# Mutating a minibinder against ribosomal protein bS6

The target was the bacterial small ribosomal subunit protein bS6.

Target sequence: MRHYEIVFMVHPDQSGQVPAMIERYRSIIEGAAGRIHRLEDWGRRQLAYPIAKLHKAHYVLMNIECDQATLEELESGFRFNDAVLRSLTIRRDEAVTEPSALARSGSDAEADRAPADEGSVEAAGAEPGSEAEAEA

Starting minibinder: GSEEERIANDFRDLLRLLLKNYKGKTEVTIFPKILDEDGNVVKQFTLTAEADKDEIEEVAERFLRAIEAAQ

Backbone model:
């Protein structure tokens, strides 16, 4: 088992699939006795360098402990999933559990998601529900 | 400019962020994809280098040259 830090970038139109992608990757990792030590959903971010005509991408950071076969399966998944635009793998010496510099609190993540995506707000049934605190 | 330069610059910025507090060299692998105007993947690469936080510009330039050479 070795430690890896992975960032993958998802097409913004497929941003709604990110939770399912994460659960699939979690199943692959944990099914092979691996562990996820940190997972941060950075949400949609403005690209400093557009990808073709795309100006945003959905970024996910994860720090994992897995064997090489598991890593190869994950990386194969990134390559064959057209929703994944780019990925980066860094070998680490140990588990990383402390939040990154871009870690999002619940309020930051909600703010980034909500303003640009009226459909999401309505789809979340969190039409802040006239009470504006669907979560409250 | 070019798509290759944008790829290299994006990974450079990510590496700066992620290696900021890492001491020493480590292995880094990138998996860039190049899209056409319709959004289809037309090329993809696997590129590996050793890097530390003080060498990130050089690593990014090495990635750029490798992508360009594979054209």
């Amino acid at each position: 088992m070795r430690h890896y830090e992975i960032v993958f970038m998802v097409h913004p139109d497929q941003s709604g699939q990110v939770p399912a992608m994460i659960e699939r990757y979690r199943s692959i990792i944990e099914g092979a006795a691996g562990r996820i030590h940190r997972l941060e959903d950075w949400g949609r971010r403005q690209l400093a360098y557009p990808i073709a005509k795309l100006h945003k991408a959905h970024y996910v950071l994860m720090n994992i402990e897995c064997d090489q076969a598991t890593l190869e399966e994950l990386e194969s998944g990134f390559r064959f999933n057209d929703a994944v635009l780019r990925s980066l793998t860094i070998r680490r010496d140990e588990a990383v559990t402390e939040p990154s510099a871009l870690a999002r609190s619940g309020s930051d993540a909600e703010a980034d998601r909500a303003p640009a995506d009226e459909g999401s707000v309505e789809a979340a049934g969190a039409e802040p529900g006239s009470e504006a605190e669907a979560e409250a | 400019g070019s798509e290759e330069e944008r790829i290299a610059n994006d990974f450079r910025d990510l590496l700066r962020l992620l290696l900021k507090n890492y001491k020493g060299k480590t292995e880094v692998t990138i998996f860039p994809k190049i899209l056409d105007e319709d959004g289809n993947v037309v090329k993809q690469f696997t590129l590996t280098a050793e890097a530390d936080k003080d060498e990130i510009e050089e690593v990014a330039e090495r990635f750029l040259r490798a992508i360009e050479a594979a054209q």

All structures and effects described here came from a structural model and remain unverified predictions.

## R6→N

R6→N was predicted to favor binding. In the binder's first helix, the smaller asparagine kept the hydrogen bond to the backbone of target P50 and still touched Y49, though it no longer packed against P50. Binder E3 traded its salt bridge with target R86 for a hydrogen bond to the A52 backbone. A short polar side chain apparently sufficed beside this target loop. This variant became the reference, the design on which further mutations were made.

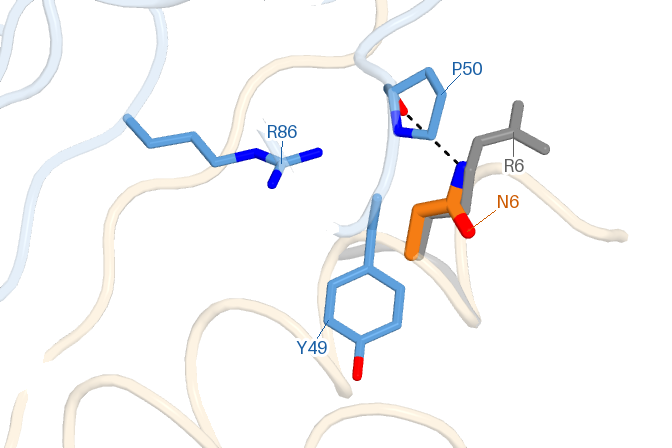
R6→N near target Y49, P50 and R86, with the old side chain gray, the new one orange and target residues blue. Dashes in these pictures mark polar contacts in a single prediction; a bond that most other predictions lack is treated as absent in the text.

## T26→D, L35→I and E37→W

These mutations yielded a binder predicted to grip the target far less firmly than the reference. In the binder's first strand, D26 lost threonine's hydrogen bond to the target's R91 backbone and lay against nonpolar I90, an awkward neighbor for a charge. I35 kept target L85 but lost I51. New packing of loop residue W37 against target A52 and K53 evidently did not compensate.

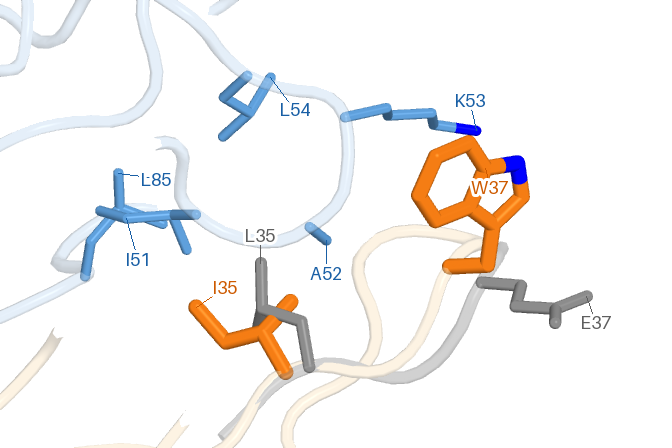
L35→I and E37→W with target I51, A52, K53, L54 and L85.

## N9→L, D10→F and L17→E

As far as predicted binding went, this trio in the first helix was about neutral. F10 gave up a salt bridge with target R86 and instead packed against M9, Y59 and R86, possibly an even trade. Binder positions 9 and 17 still touched target Y49 and L102, respectively. The reference was retained.

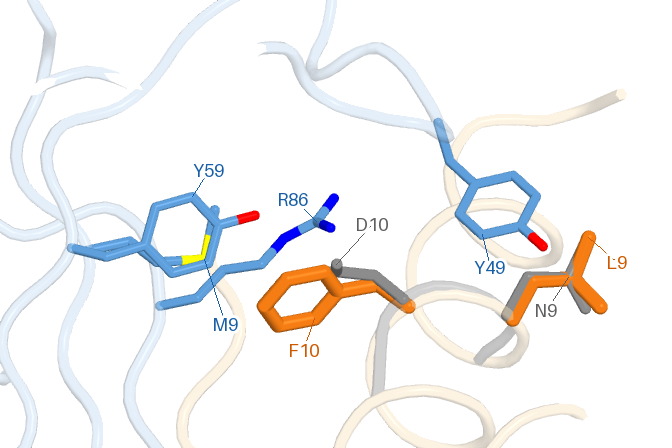
D10→F and N9→L with target M9, Y49, Y59 and R86.

## L17→I, Y22→D and K33→H

Following these mutations, the modelled complex was much less stable. In the first strand, K33 had hydrogen-bonded to the backbone of target F78, R79, N81 and V84, as suits a long side chain tipped with an amino group. Histidine lost the bonds to F78 and N81, a plausible cost. Loop residue D22 replaced a hydrogen bond to target D93 with a salt bridge to R92, while I17 still touched L102.

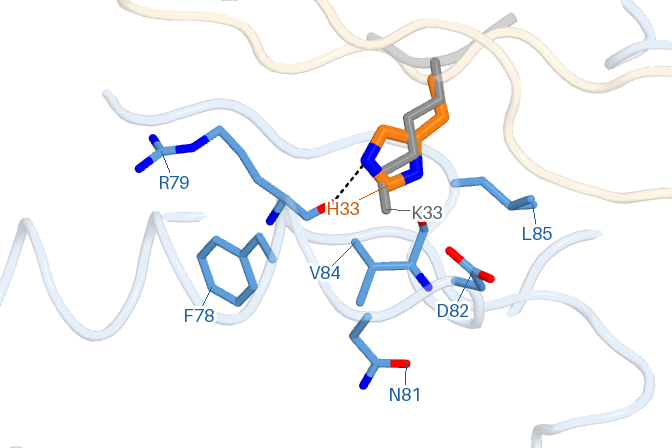
K33→H with target F78, R79, N81, D82, V84 and L85.

## L19→E, Y22→D and Q44→D

In the computational screen, this set was predicted to weaken binding greatly. Helix residue E19 reached target R92 through a backbone hydrogen bond but lost leucine's packing on I90. This time D22 sat beside target D93, where like charges probably repelled. Position 44, in the second strand, only grazed target R79 before and after.

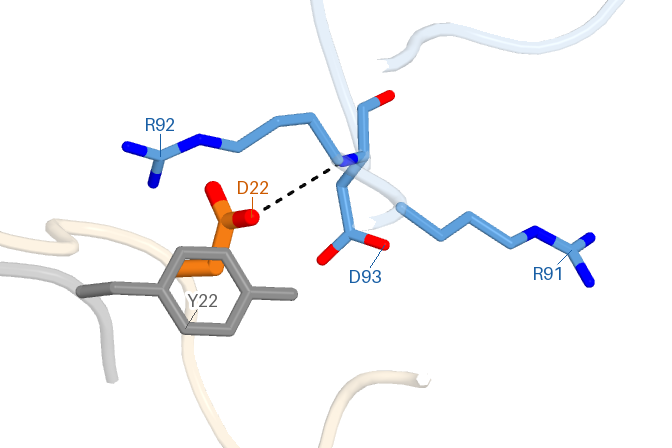
Y22→D with target R91, R92 and D93.

## D10→V, F11→K and L17→F

The predicted effect of these helix mutations was strongly unfavorable. F11 had covered target R86, S87 and L88. Lysine bonded to the S87 backbone but left L88 and brought a positive charge beside R86. V10 exchanged the R86 salt bridge for contact with target M9 and Y49. F17 added target W42 and P115 to its contacts, apparently too little to offset the losses.

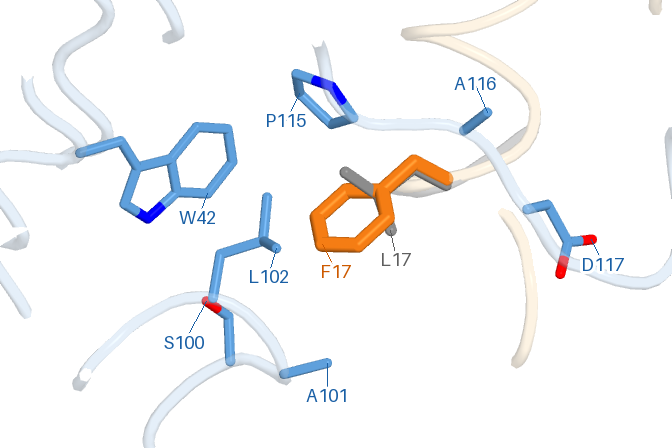
L17→F, with the old binder laid onto the new pose, near target W42, S100, A101, L102, P115, A116 and D117.

## N9→L

Alone, N9→L gave a binder expected to hold the target far less firmly. Leucine left target Y49 for R45, Y59 and L102, and its backbone bonded to Q46 and A48. Meanwhile, binder E3 and N6 lost their hold on the target's Y49–A52 loop. This suggested that the helix had settled differently, and that new contacts could cost more than they gained.

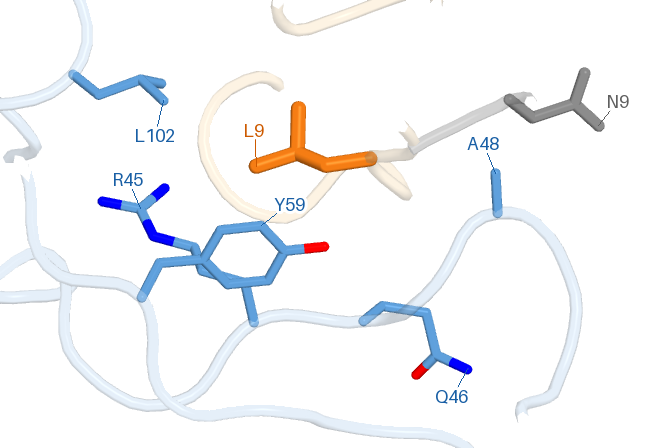
N9→L, with the old binder laid onto the new pose, near target R45, Q46, A48, Y59 and L102.

## E3→Q, N9→L and F31→N

For computed binding, this combination was detrimental. L9 again moved toward target R45 and Y59, and binder positions 3 and 6 let go of the target loop. In the first strand, N31 kept its backbone pairing with target S87 and added a hydrogen bond there, but lost the ring's packing against E75 and R79.

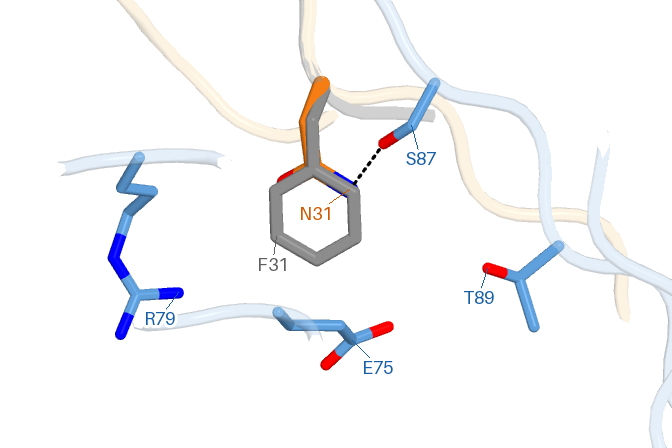
F31→N with target E75, R79, S87 and T89.

## E3→Q

With E3→Q alone, the predicted complex was about as stable as the reference. Glutamine lost the hydrogen bond to the target's A52 backbone and only brushed I51 and A52. That bond at the start of the helix therefore seemed dispensable. The mutation was not kept.

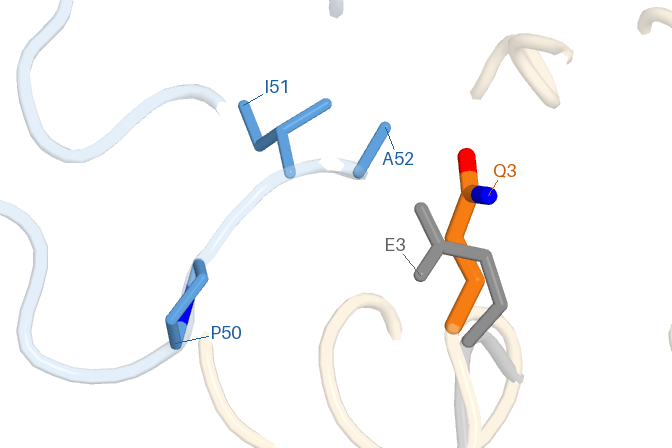
E3→Q with target P50, I51 and A52.

## N9→L, D10→F and L18→R

These mutations were predicted to strengthen binding. Like leucine, R18 packed on target I90 and made a backbone hydrogen bond to R92, but it also reached L61 and formed a salt bridge with E5. Arginine's long stem and charged tip suited this mixed patch, despite the nearby positive charges of target R38 and R92. F10 again covered target M9, Y59 and R86, and L9 stayed on Y49.

The same L9 and F10 had been neutral alongside L17→E, which pointed to R18 as a contributor, although it was never tested alone. All three mutations entered the new reference.

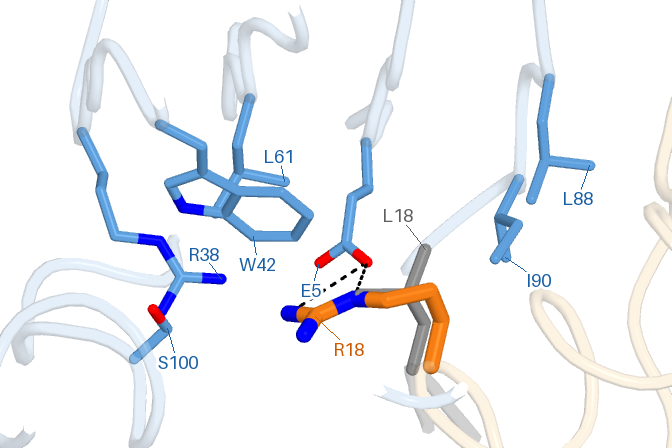
L18→R with target E5, R38, W42, L61, L88, I90 and S100.

## L17→E, K33→P and V41→I

The model rated this set as highly unfavorable. Proline has neither lysine's amino group nor a backbone NH, and P33 lost the bonds to target F78, R79, N81 and V84 along with the strand pairing to L85. New contacts with target R86 were probably a poor substitute. Loop residue I41 loosened from target D82, and E17 merely skimmed L102.

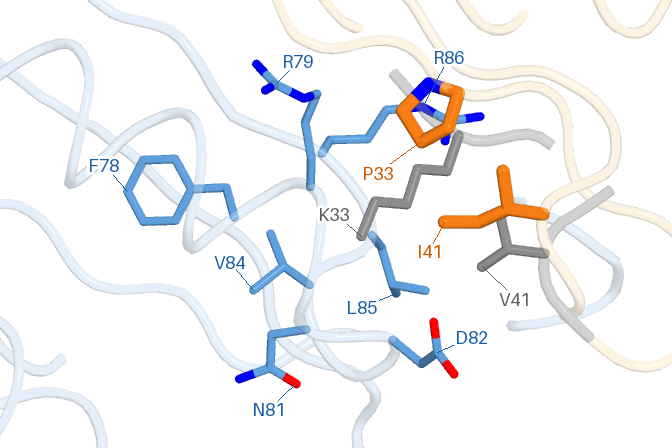
K33→P and V41→I with target F78, R79, N81, D82, V84, L85 and R86.

## Y22→Q, T26→V and E61→R

The resulting binder was predicted to grip about as firmly as the reference, which stayed in place. Q22 hydrogen-bonded to target R92 instead of D93. V26 swapped the bond to the target's R91 backbone for packing on I90, a fitting partner for valine. Position 61, in the binder's second helix, made no lasting contact either way.

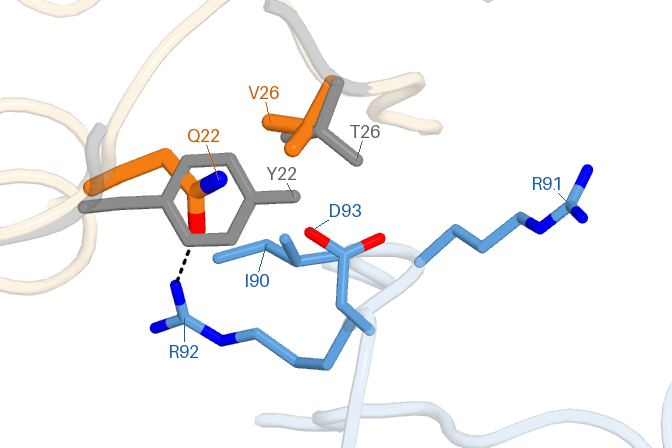
Y22→Q and T26→V with target I90, R91, R92 and D93.

## F10→L, R12→M and L19→A

These helix mutations were very detrimental to predicted binding. L10 left target M9, Y59 and R86 for A48 and Y49. M12 lost arginine's hydrogen bond to target Y49, and A19 no longer reached I90. The binder shifted, and the cost could not be assigned to one mutation.

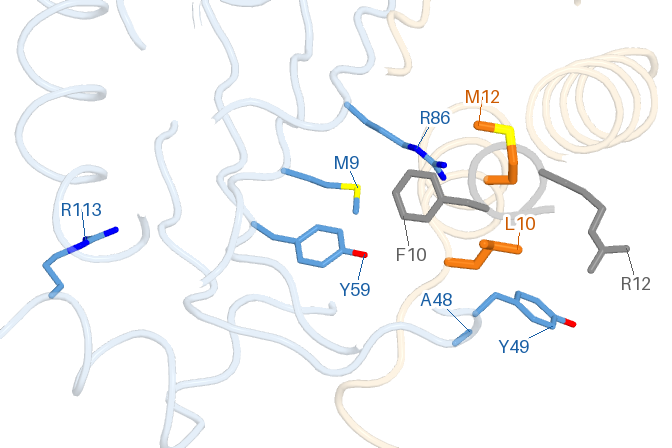
F10→L and R12→M with target M9, A48, Y49, Y59, R86 and R113.

## L9→F, E27→W and F31→Y

After these mutations, the computed complex was far less stable. F9 left target Y49 for R45 and Y59, and the binder shifted, detaching its N6 from the target loop. Both strand mutations kept their backbone pairing: W27 added packing on target R91, while Y31 hydrogen-bonded to E75 but lost R79. The displaced helix may have outweighed those gains.

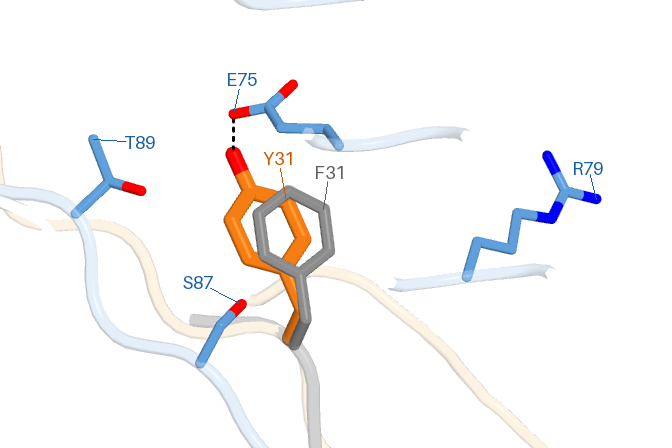
F31→Y with target E75, R79, S87 and T89.

## L35→G

The screen predicted that L35→G would weaken binding sharply. Leucine in the first strand had packed against target I51 and L85, and glycine touched neither. Binder K33 also lost its bond to the target's R79 backbone, and V41 left D82. The leucine probably both covered a hydrophobic patch and steadied its neighbors.

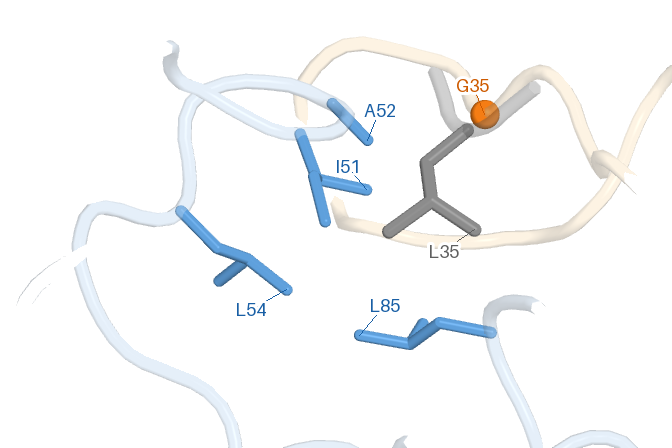
L35→G with target I51, A52, L54 and L85.

## F10→E

F10→E was strongly unfavorable in the model. Glutamate abandoned target M9, Y59 and R86 for A48 and Y49, without restoring the salt bridge that aspartate had once made. The binder shifted and its N6 lost the target loop. With L9 beside it, the aromatic ring may have been needed to seat the helix.

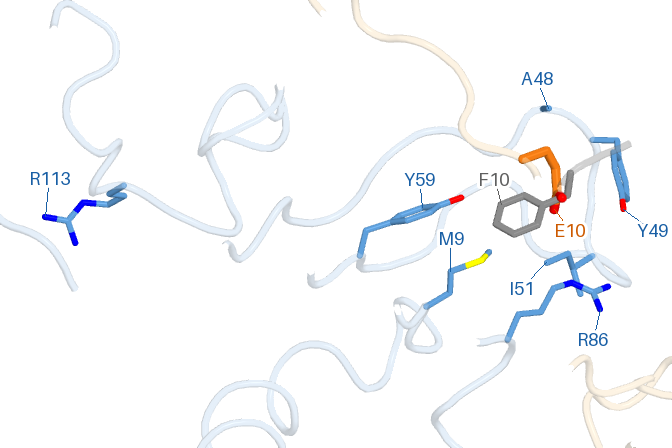
F10→E with target M9, A48, Y49, I51, Y59, R86 and R113.

## I30→L

I30→L produced a binder predicted to grip less firmly. Leucine packed against target L88, which isoleucine had only grazed, so the contacts did not explain the loss. Perhaps the β-branched isoleucine better supported the binder's first strand.

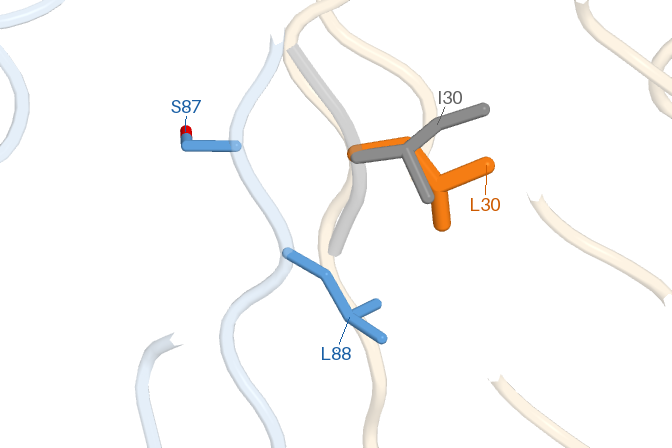
I30→L with target S87 and L88.

## What the predictions favored against bS6

The best design carried R6→N, N9→L, D10→F and L18→R. Its interface was modelled with confidence, and its predicted binding was far better than that of the starting design.

Final sequence: GSEEENIALFFRDLLRLRLKNYKGKTEVTIFPKILDEDGNVVKQFTLTAEADKDEIEEVAERFLRAIEAAQ

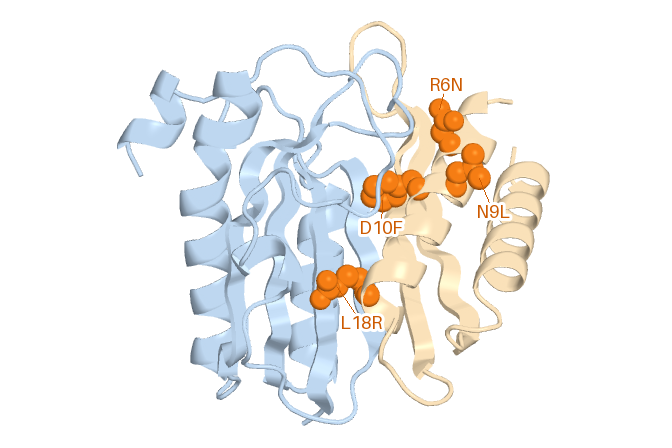
The final complex, with the target pale blue, the binder pale orange and side chains that differ from the start as orange spheres.

The predictions favored a binder strand whose positions 27, 29, 31 and 33 paired with the backbone of target R91, T89, S87 and L85. Along it, they favored lysine at 33 to bond with the target's F78–V84 backbone, leucine at 35 to cover I51 and L85, and isoleucine at 30. Phenylalanine at 31 lay against target E75 and R79.

In the helix, they favored asparagine at 6 beside target Y49 and P50, an aromatic ring at 10 against M9, Y59 and R86, and arginine at 18 reaching E5. Nonpolar residues at 11, 14, 15 and 19 covered target L88 and I90. Binder positions 3, 22 and 26 tolerated some uncharged replacements.

The models disfavored glycine at 35, glutamate at 10, leucine at 30, and leucine at 9 without F10. Replacing K33, or placing charges at 11, 19, 22 or 26, also accompanied large predicted losses, though only in combination with other mutations. Variants that gained contacts while pulling N6 away from the target's Y49 loop consistently fared worse.